Minibinder design against a phage gp6-like head-tail connector protein

A tyrosine that meets both helices of the binder marks this site on the phage gp6-like head-tail connector protein from the Terrabacteria group.

Target sequence: MSVSSNLLNLVKSSLMISESESFADTELSALIESALTLVKSTGVSDTHLLDHDVQSLVLIYVKTFFGFKGDGSVKELPQAFYFLLKQVSISKGT

Starting 63-residue minibinder: SEEEEEALAFVIEIIRKNVKKLKGSKGARGPIKRFIESLKLAVKKYPDLLKKVEELEKEIFGN

The predicted pose of the binder on its target:
């Protein structure tokens, strides 16, 4: 796990989860790590992972897949996610 | 649409070229599996892309 507490708190704020509520921290951290791994897999360097467009990708990804109860349903990422990921990869990837 | 298909094709190919980074993220394997299933739904109407996503899934998870 390499997720910073600042990014975790940003994601929790976006989901209207208090910083003191820890029930989802493990799932949210795994989702954030997954999103960042996906972004890096397109060639984006670690120096860009704090950029606002990457943060937007992380938020969209987490909001799509975060499900505290884990009902097993498959959620579709919005098409905007794939367009943004392509743009970030072109502009900030190697 | 053609633009949707092109964006999906680009994302699939660049991820495939960098698949080692996805295989190395053990803490994120559950969420990455959910991402792959979501991607399969997104490309369901594009058979060539669905085949590529299925191959990518085997590369990440099937040993």
């Amino acid at each position: 796990m390499s997720v910073s507490s600042n990014l975790l708190n940003l994601v929790k704020s976006s989901l209207m989860i208090s910083e003191s509520e820890s029930f989802a921290d493990t799932e949210l951290s795994a989702l954030i790590e997954s999103a960042l791994t996906l972004v890096k897999s397109t060639g984006v360097s670690d120096t860009h992972l704090l950029d606002h467009d990457v943060q937007s990708l992380v938020l969209i990804y987490v909001k799509t897949f975060f499900g505290f109860k884990g009902d097993g349903s498959v959620k579709e990422l919005p098409q905007a996610f794939y367009f943004l990921l392509k743009q970030v990869s072109i502009s900030k990837g190697t | 649409s053609e633009e949707e298909e092109e964006a999906l094709a680009f994302v699939i190919e660049i991820i495939r070229k960098n698949v080692k980074k996805l295989k190395g993220s053990k803490g994120a394997r559950g969420p990455i599996k959910r991402f792959i299933e979501s991607l399969k739904l997104a490309v369901k109407k594009y058979p060539d892309l669905l085949k590529k996503v299925e191959e990518l899934e085997k590369e990440i998870f099937g040993n």

That tyrosine is target Y82. Every structure and binding effect here comes from computational prediction, not measurement. Each variant carries edits to the parent sequence, the best binder so far.

1. F35R and L41M alter helix 2, where F35 lies against target L38, Y61 and L77, and L41 against target V74 and E76. Relative to the parent sequence, the pair is predicted to strongly disfavor complex formation. No reliable binding pose emerges, probably because arginine brings a charge into a hydrophobic patch.

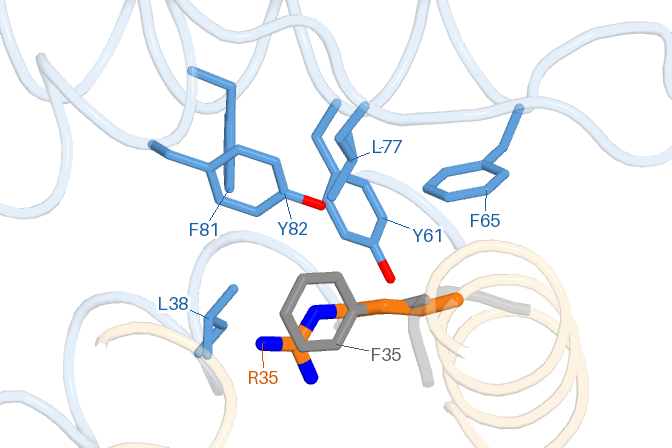
F35R near target L38, Y61 and L77, with the old side chain gray, the new one orange and target residues blue. Each close-up shows one of several predicted models, with close polar atoms joined by dashes; the text follows the consensus of the predictions, so the two can differ.

2. E4Q changes a residue hydrogen-bonded to target Q79, and S38N one bonded to the backbone of target K75 and L77. Predicted affinity comes out about even. Q4 loses its hydrogen bond, while N38 keeps the backbone bonds and adds one to target Y82, so the effects may cancel.

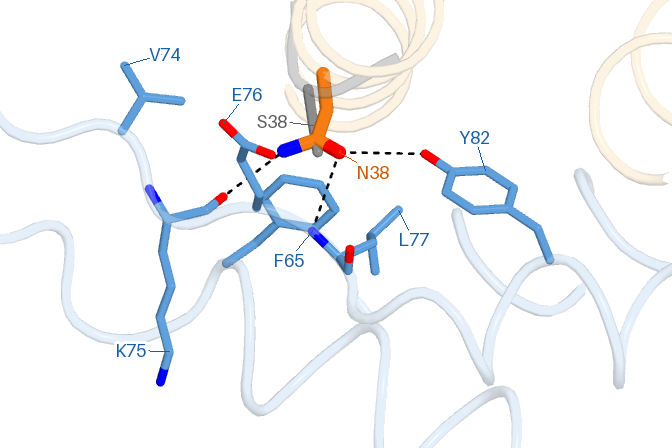
S38N beside target K75, L77 and Y82.

3. E4G removes the side chain meeting target Q79, and L39E replaces a leucine resting on target Y82. Modelled affinity is sharply reduced, and the binder cannot be placed with confidence. A carboxylate against the aromatic ring is a plausible cause, and glycine may also loosen helix 1.

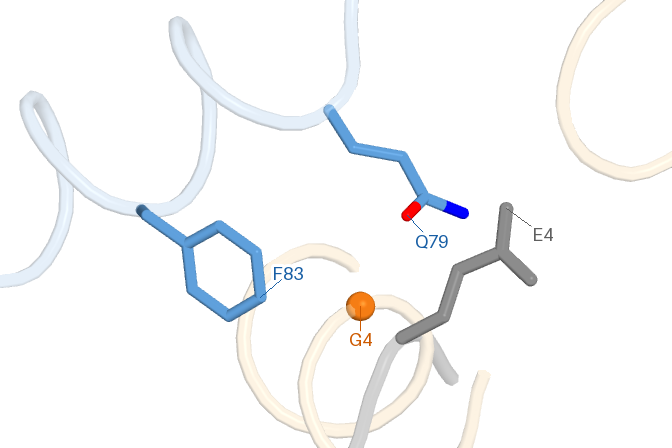
E4G near target Q79 and F83.

4. L8W enlarges a residue on target Y82, and S25T alters a loop serine hydrogen-bonded to target E33 and T37. In the model, these edits seem to disfavor binding. W8 stays on Y82, and T25 touches the same partners without hydrogen bonds. Either the added bulk or the lost bonds could be responsible.

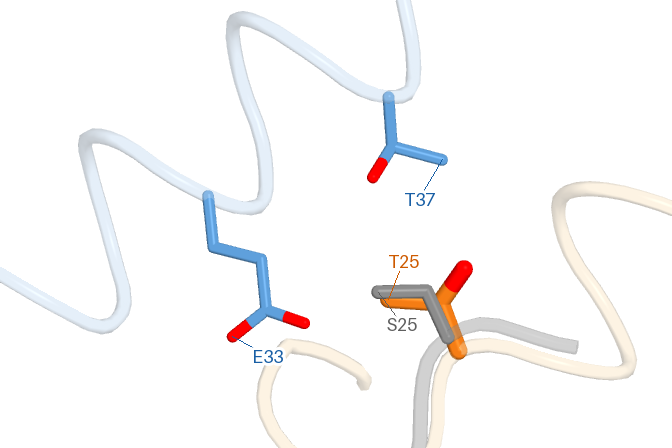
S25T beside target E33 and T37.

5. E37A and L41I change residues that touch target V74, with L41 also reaching target E76. The variant's computed affinity is about level with that of the parent sequence. I41 keeps both contacts while A37 only grazes V74, suggesting that the binder's glutamate contributes little.

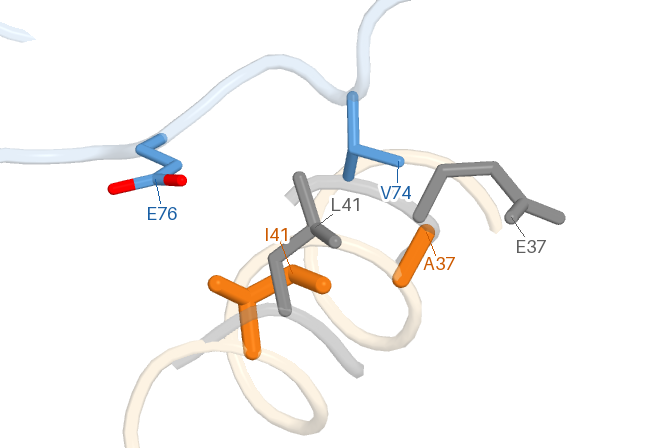
L41I and E37A opposite target V74 and E76.

6. L22K replaces a leucine on target T37 and S41, and L41V shortens the one on target V74 and E76. Expected affinity is essentially unchanged. V41 retains its partners, but K22 finds no lasting contact and binder K21 lets go of the target. This end of helix 1 appears tolerant.

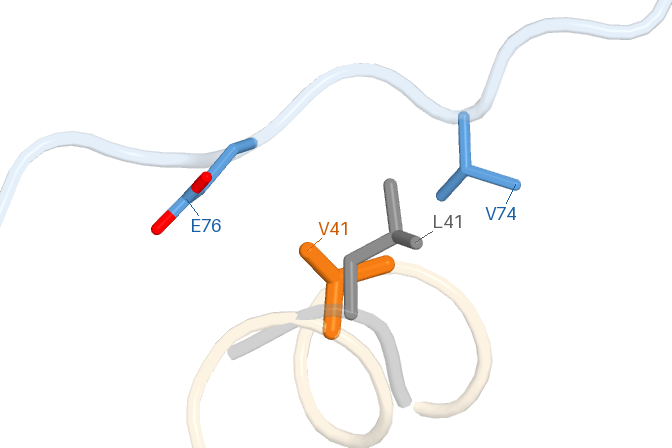
L41V next to target V74 and E76.

7. I14V trims a side chain on target T42, and L22E puts an acid in place of the leucine on target T37 and S41. The prediction leaves complex formation largely unaffected. V14 still meets T42 and E22 merely brushes target K40, again implying that binder L22 is dispensable.

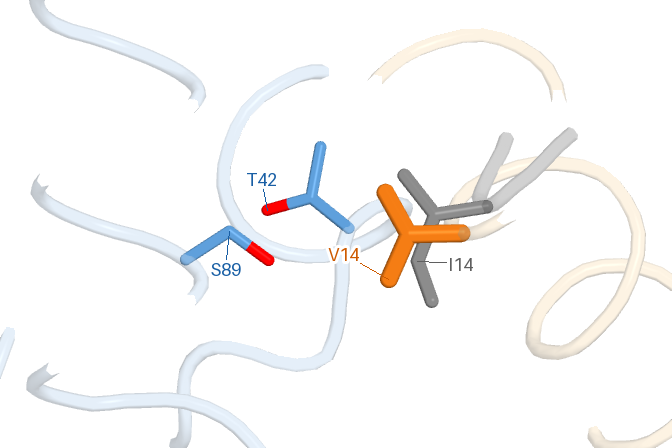
I14V near target T42 and S89.

8. I14K and L41K replace the hydrophobic residues on target T42 and on target V74 and E76, respectively. Predicted affinity comes out far ahead, and this variant becomes the parent sequence. Both lysines keep those contacts, and K41 adds a salt bridge to E76. Lysine may suit these spots because its chain can pack while its charged tip reaches polar groups, but neither edit is tested alone.

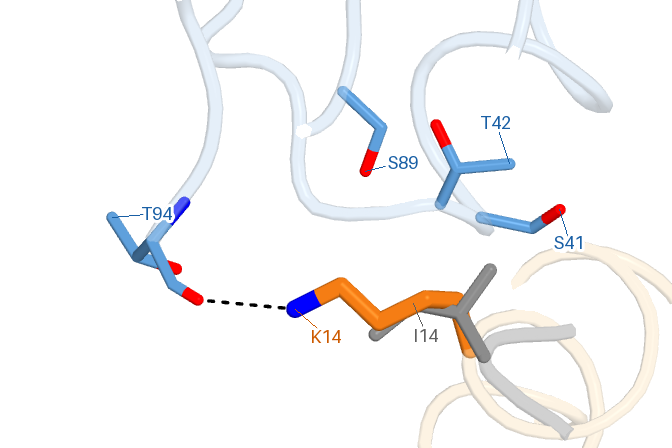
I14K among target S41, T42, S89 and T94.

9. F10E replaces a ring spanning target K86, S89 and I90, and K21Q alters a lysine on target K40 and S41. Computed affinity is reduced. Q21 keeps its partners, but E10 reaches only K86, and binder K41 loses its salt bridge. The missing aromatic packing is the likelier cause.

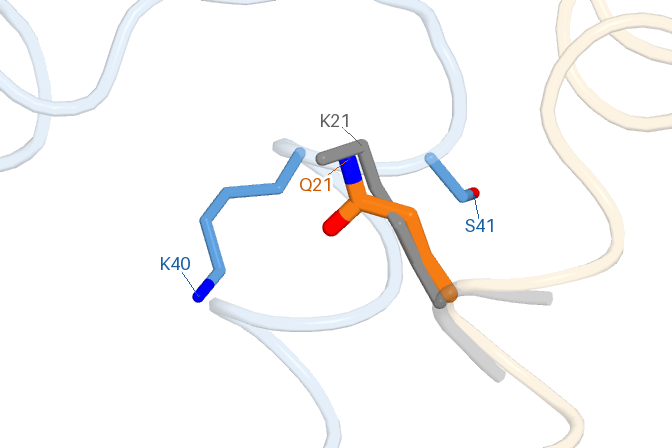
K21Q beside target K40 and S41.

10. I32E changes a residue that skims target S34 and Y61, and K41E reverses the charge paired with target E76. The edits are predicted to disfavor complex formation. E32 hydrogen-bonds to S34, but the binder's loop loses contacts and E41 sits close to E76. Repulsion between those acids probably contributes.

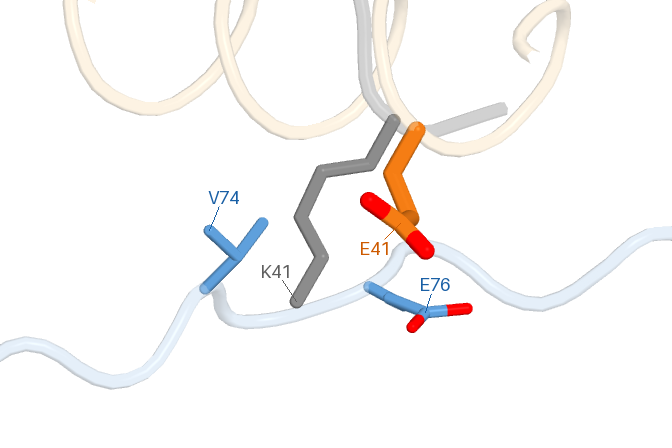
K41E opposite target V74 and E76.

11. S38T branches the serine bonded to the backbone of target K75 and L77, and K41R swaps the partner of target E76. Modelled affinity comes out about even. R41 preserves the salt bridge, and T38 trades the L77 hydrogen bond for wider packing. Either basic residue seems acceptable at binder position 41.

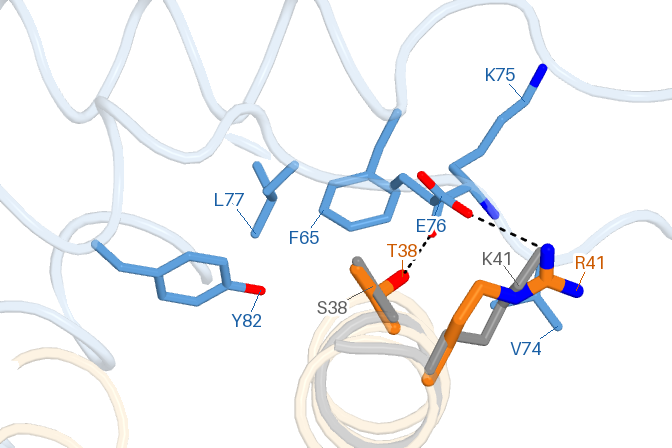
S38T and K41R with target F65, K75, E76 and L77.

12. S25L replaces the serine hydrogen-bonded to target E33 and T37, and G27K a glycine scarcely touching target A30 and E33. Predicted affinity is about the same. L25 packs without hydrogen bonds, K27 stays peripheral, and binder K41 loses its salt bridge. The serine's bonds look optional, which points toward L8W as the problem in variant 4.

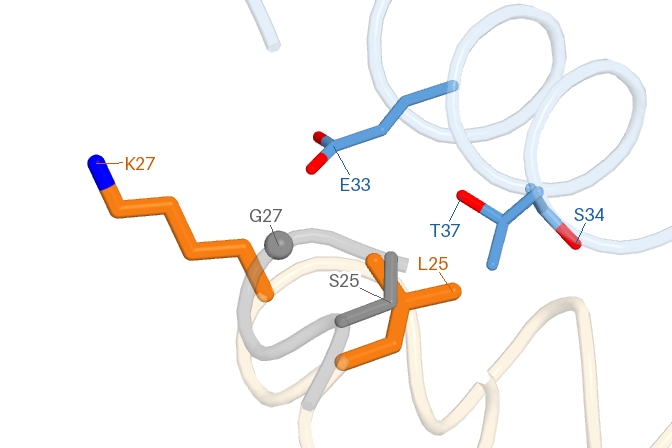
S25L and G27K near target E33, S34 and T37.

13. L8F puts a ring where leucine meets target Y82, and N18K replaces an asparagine bonded to the backbone of target S41. Relative to the parent sequence, the modelled complex is less favored. F8 stays on Y82, while K18 touches target S41 and G43 without the hydrogen bond. That loss may matter, as may bulk at binder position 8.

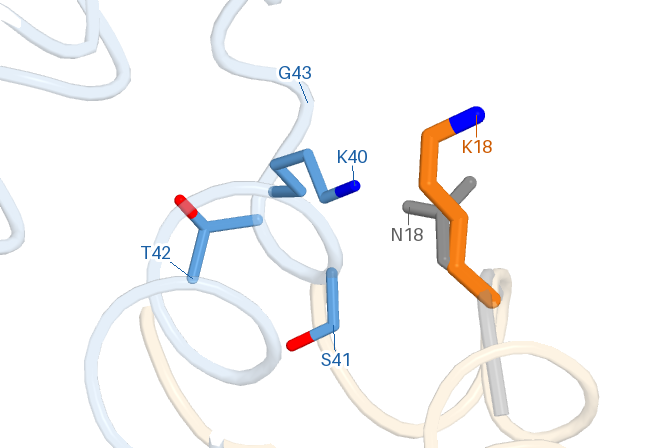
N18K alongside target K40, S41, T42 and G43.

14. A7T enlarges an alanine on target F83, and I32V shortens a residue at the fringe of target S34 and Y61. Expected affinity roughly matches that of the parent sequence. T7 shifts to target Y82 and K86, apparently a fair exchange, and V32 remains marginal. Binder K41 again loses its salt bridge at no evident cost.

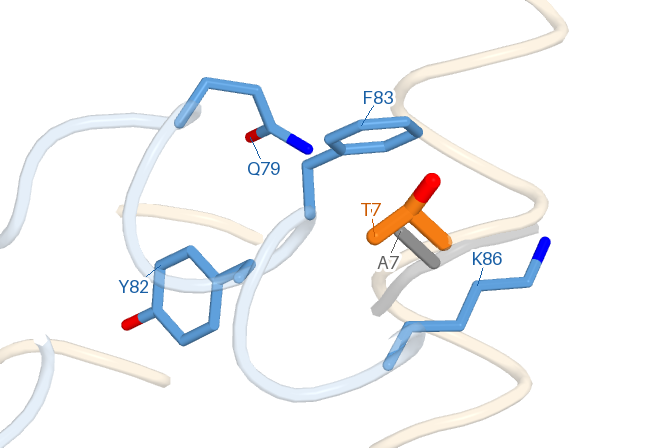
A7T among target Y82, F83 and K86.

15. E3V changes a residue on target F83, and I15T one on target L38. Computed affinity is effectively unchanged. V3 holds on to F83, T15 nearly loses touch with the target, and binder K41's salt bridge is absent. A more hydrophobic neighbor for F83 might offset the lost packing.

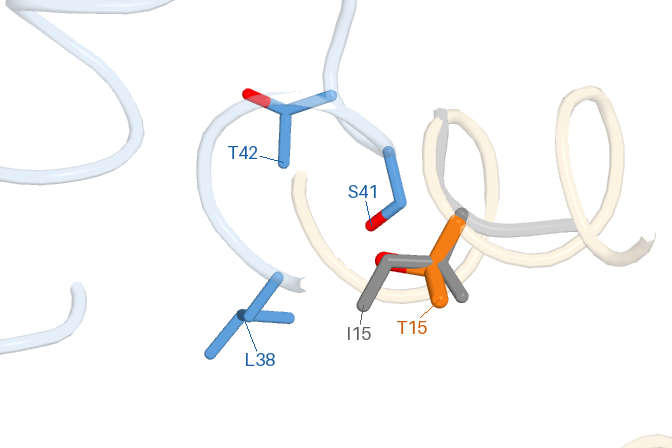
I15T near target L38, S41 and T42.

16. F10Q removes the ring lying across target K86, S89 and I90, and L39F enlarges a leucine on target Y82. The pair is expected to disfavor complex formation. F39 still meets Y82, but Q10 retains only K86. The resemblance to variant 9 implicates the loss of F10, though F39 may contribute.

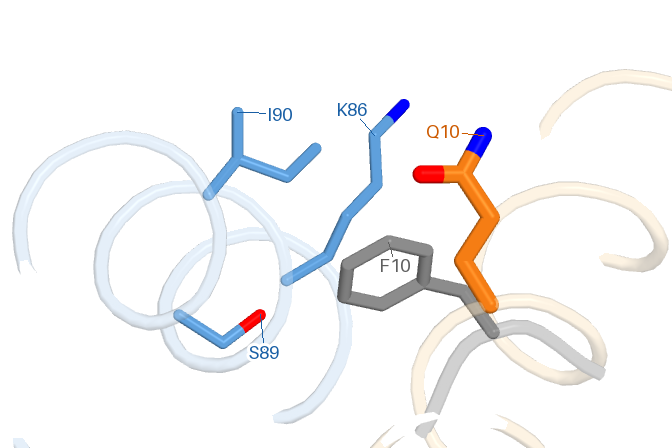
F10Q facing target K86, S89 and I90.

17. E4R reverses the charge beside target Q79, and K21I replaces the lysine on target K40 and S41. Predicted affinity is improved, and both edits are kept. The new residues have the same partners as the old, binder A7 gains target Y82, and binder K41 loses its salt bridge. These contacts do not clearly explain the gain. Removing a positive charge near K40 could help, although K21Q did so too, in a variant that fell behind.

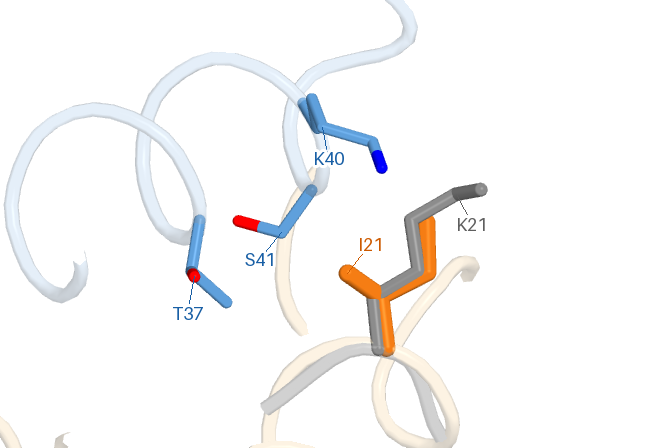
K21I beside target T37, K40 and S41.

The best design overall is variant 17, which carries E4R, I14K, K21I and L41K and is predicted to bind far better than the start. In its confidently modelled interface, binder K14 and K41 hydrogen-bond to the backbone of target T94 and V74, respectively.

Final sequence: SEEREEALAFVIEKIRKNVKILKGSKGARGPIKRFIESLKKAVKKYPDLLKKVEELEKEIFGN

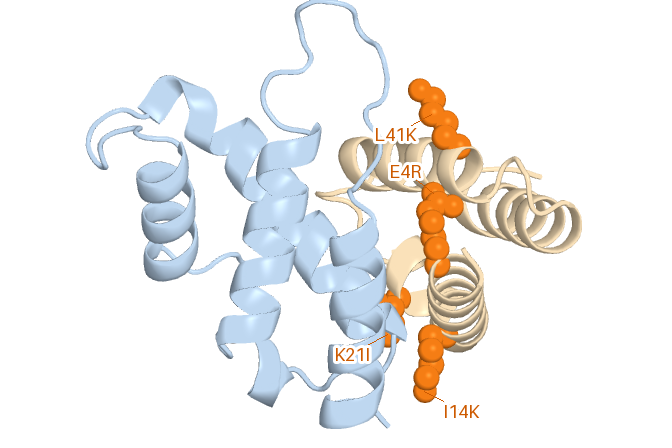
The final complex, with the target pale blue, the binder pale orange and side chains that differ from the start as orange spheres.

Because edits come in pairs, the preferences at single positions are inferences. The predictions favor a hydrophobic center on the binder: F35 against target L38, Y61 and L77, F10 across target K86, S89 and I90, and leucines at 8 and 39 on target Y82. Around it, they favor polar side chains that can bond to the target's backbone, with asparagine at 18 and serine, asparagine or threonine at 38.

At the binder's edges, they favor lysine at 14 together with lysine or arginine at 41, although a persistent salt bridge to target E76 appears unnecessary, and arginine at 4 together with isoleucine at 21. Binder positions 22, 27 and 37 tolerate the changes tried. The predictions argue against charge at 35 or 39, polar replacements for F10, aromatic bulk at 8 and an acid facing target E76.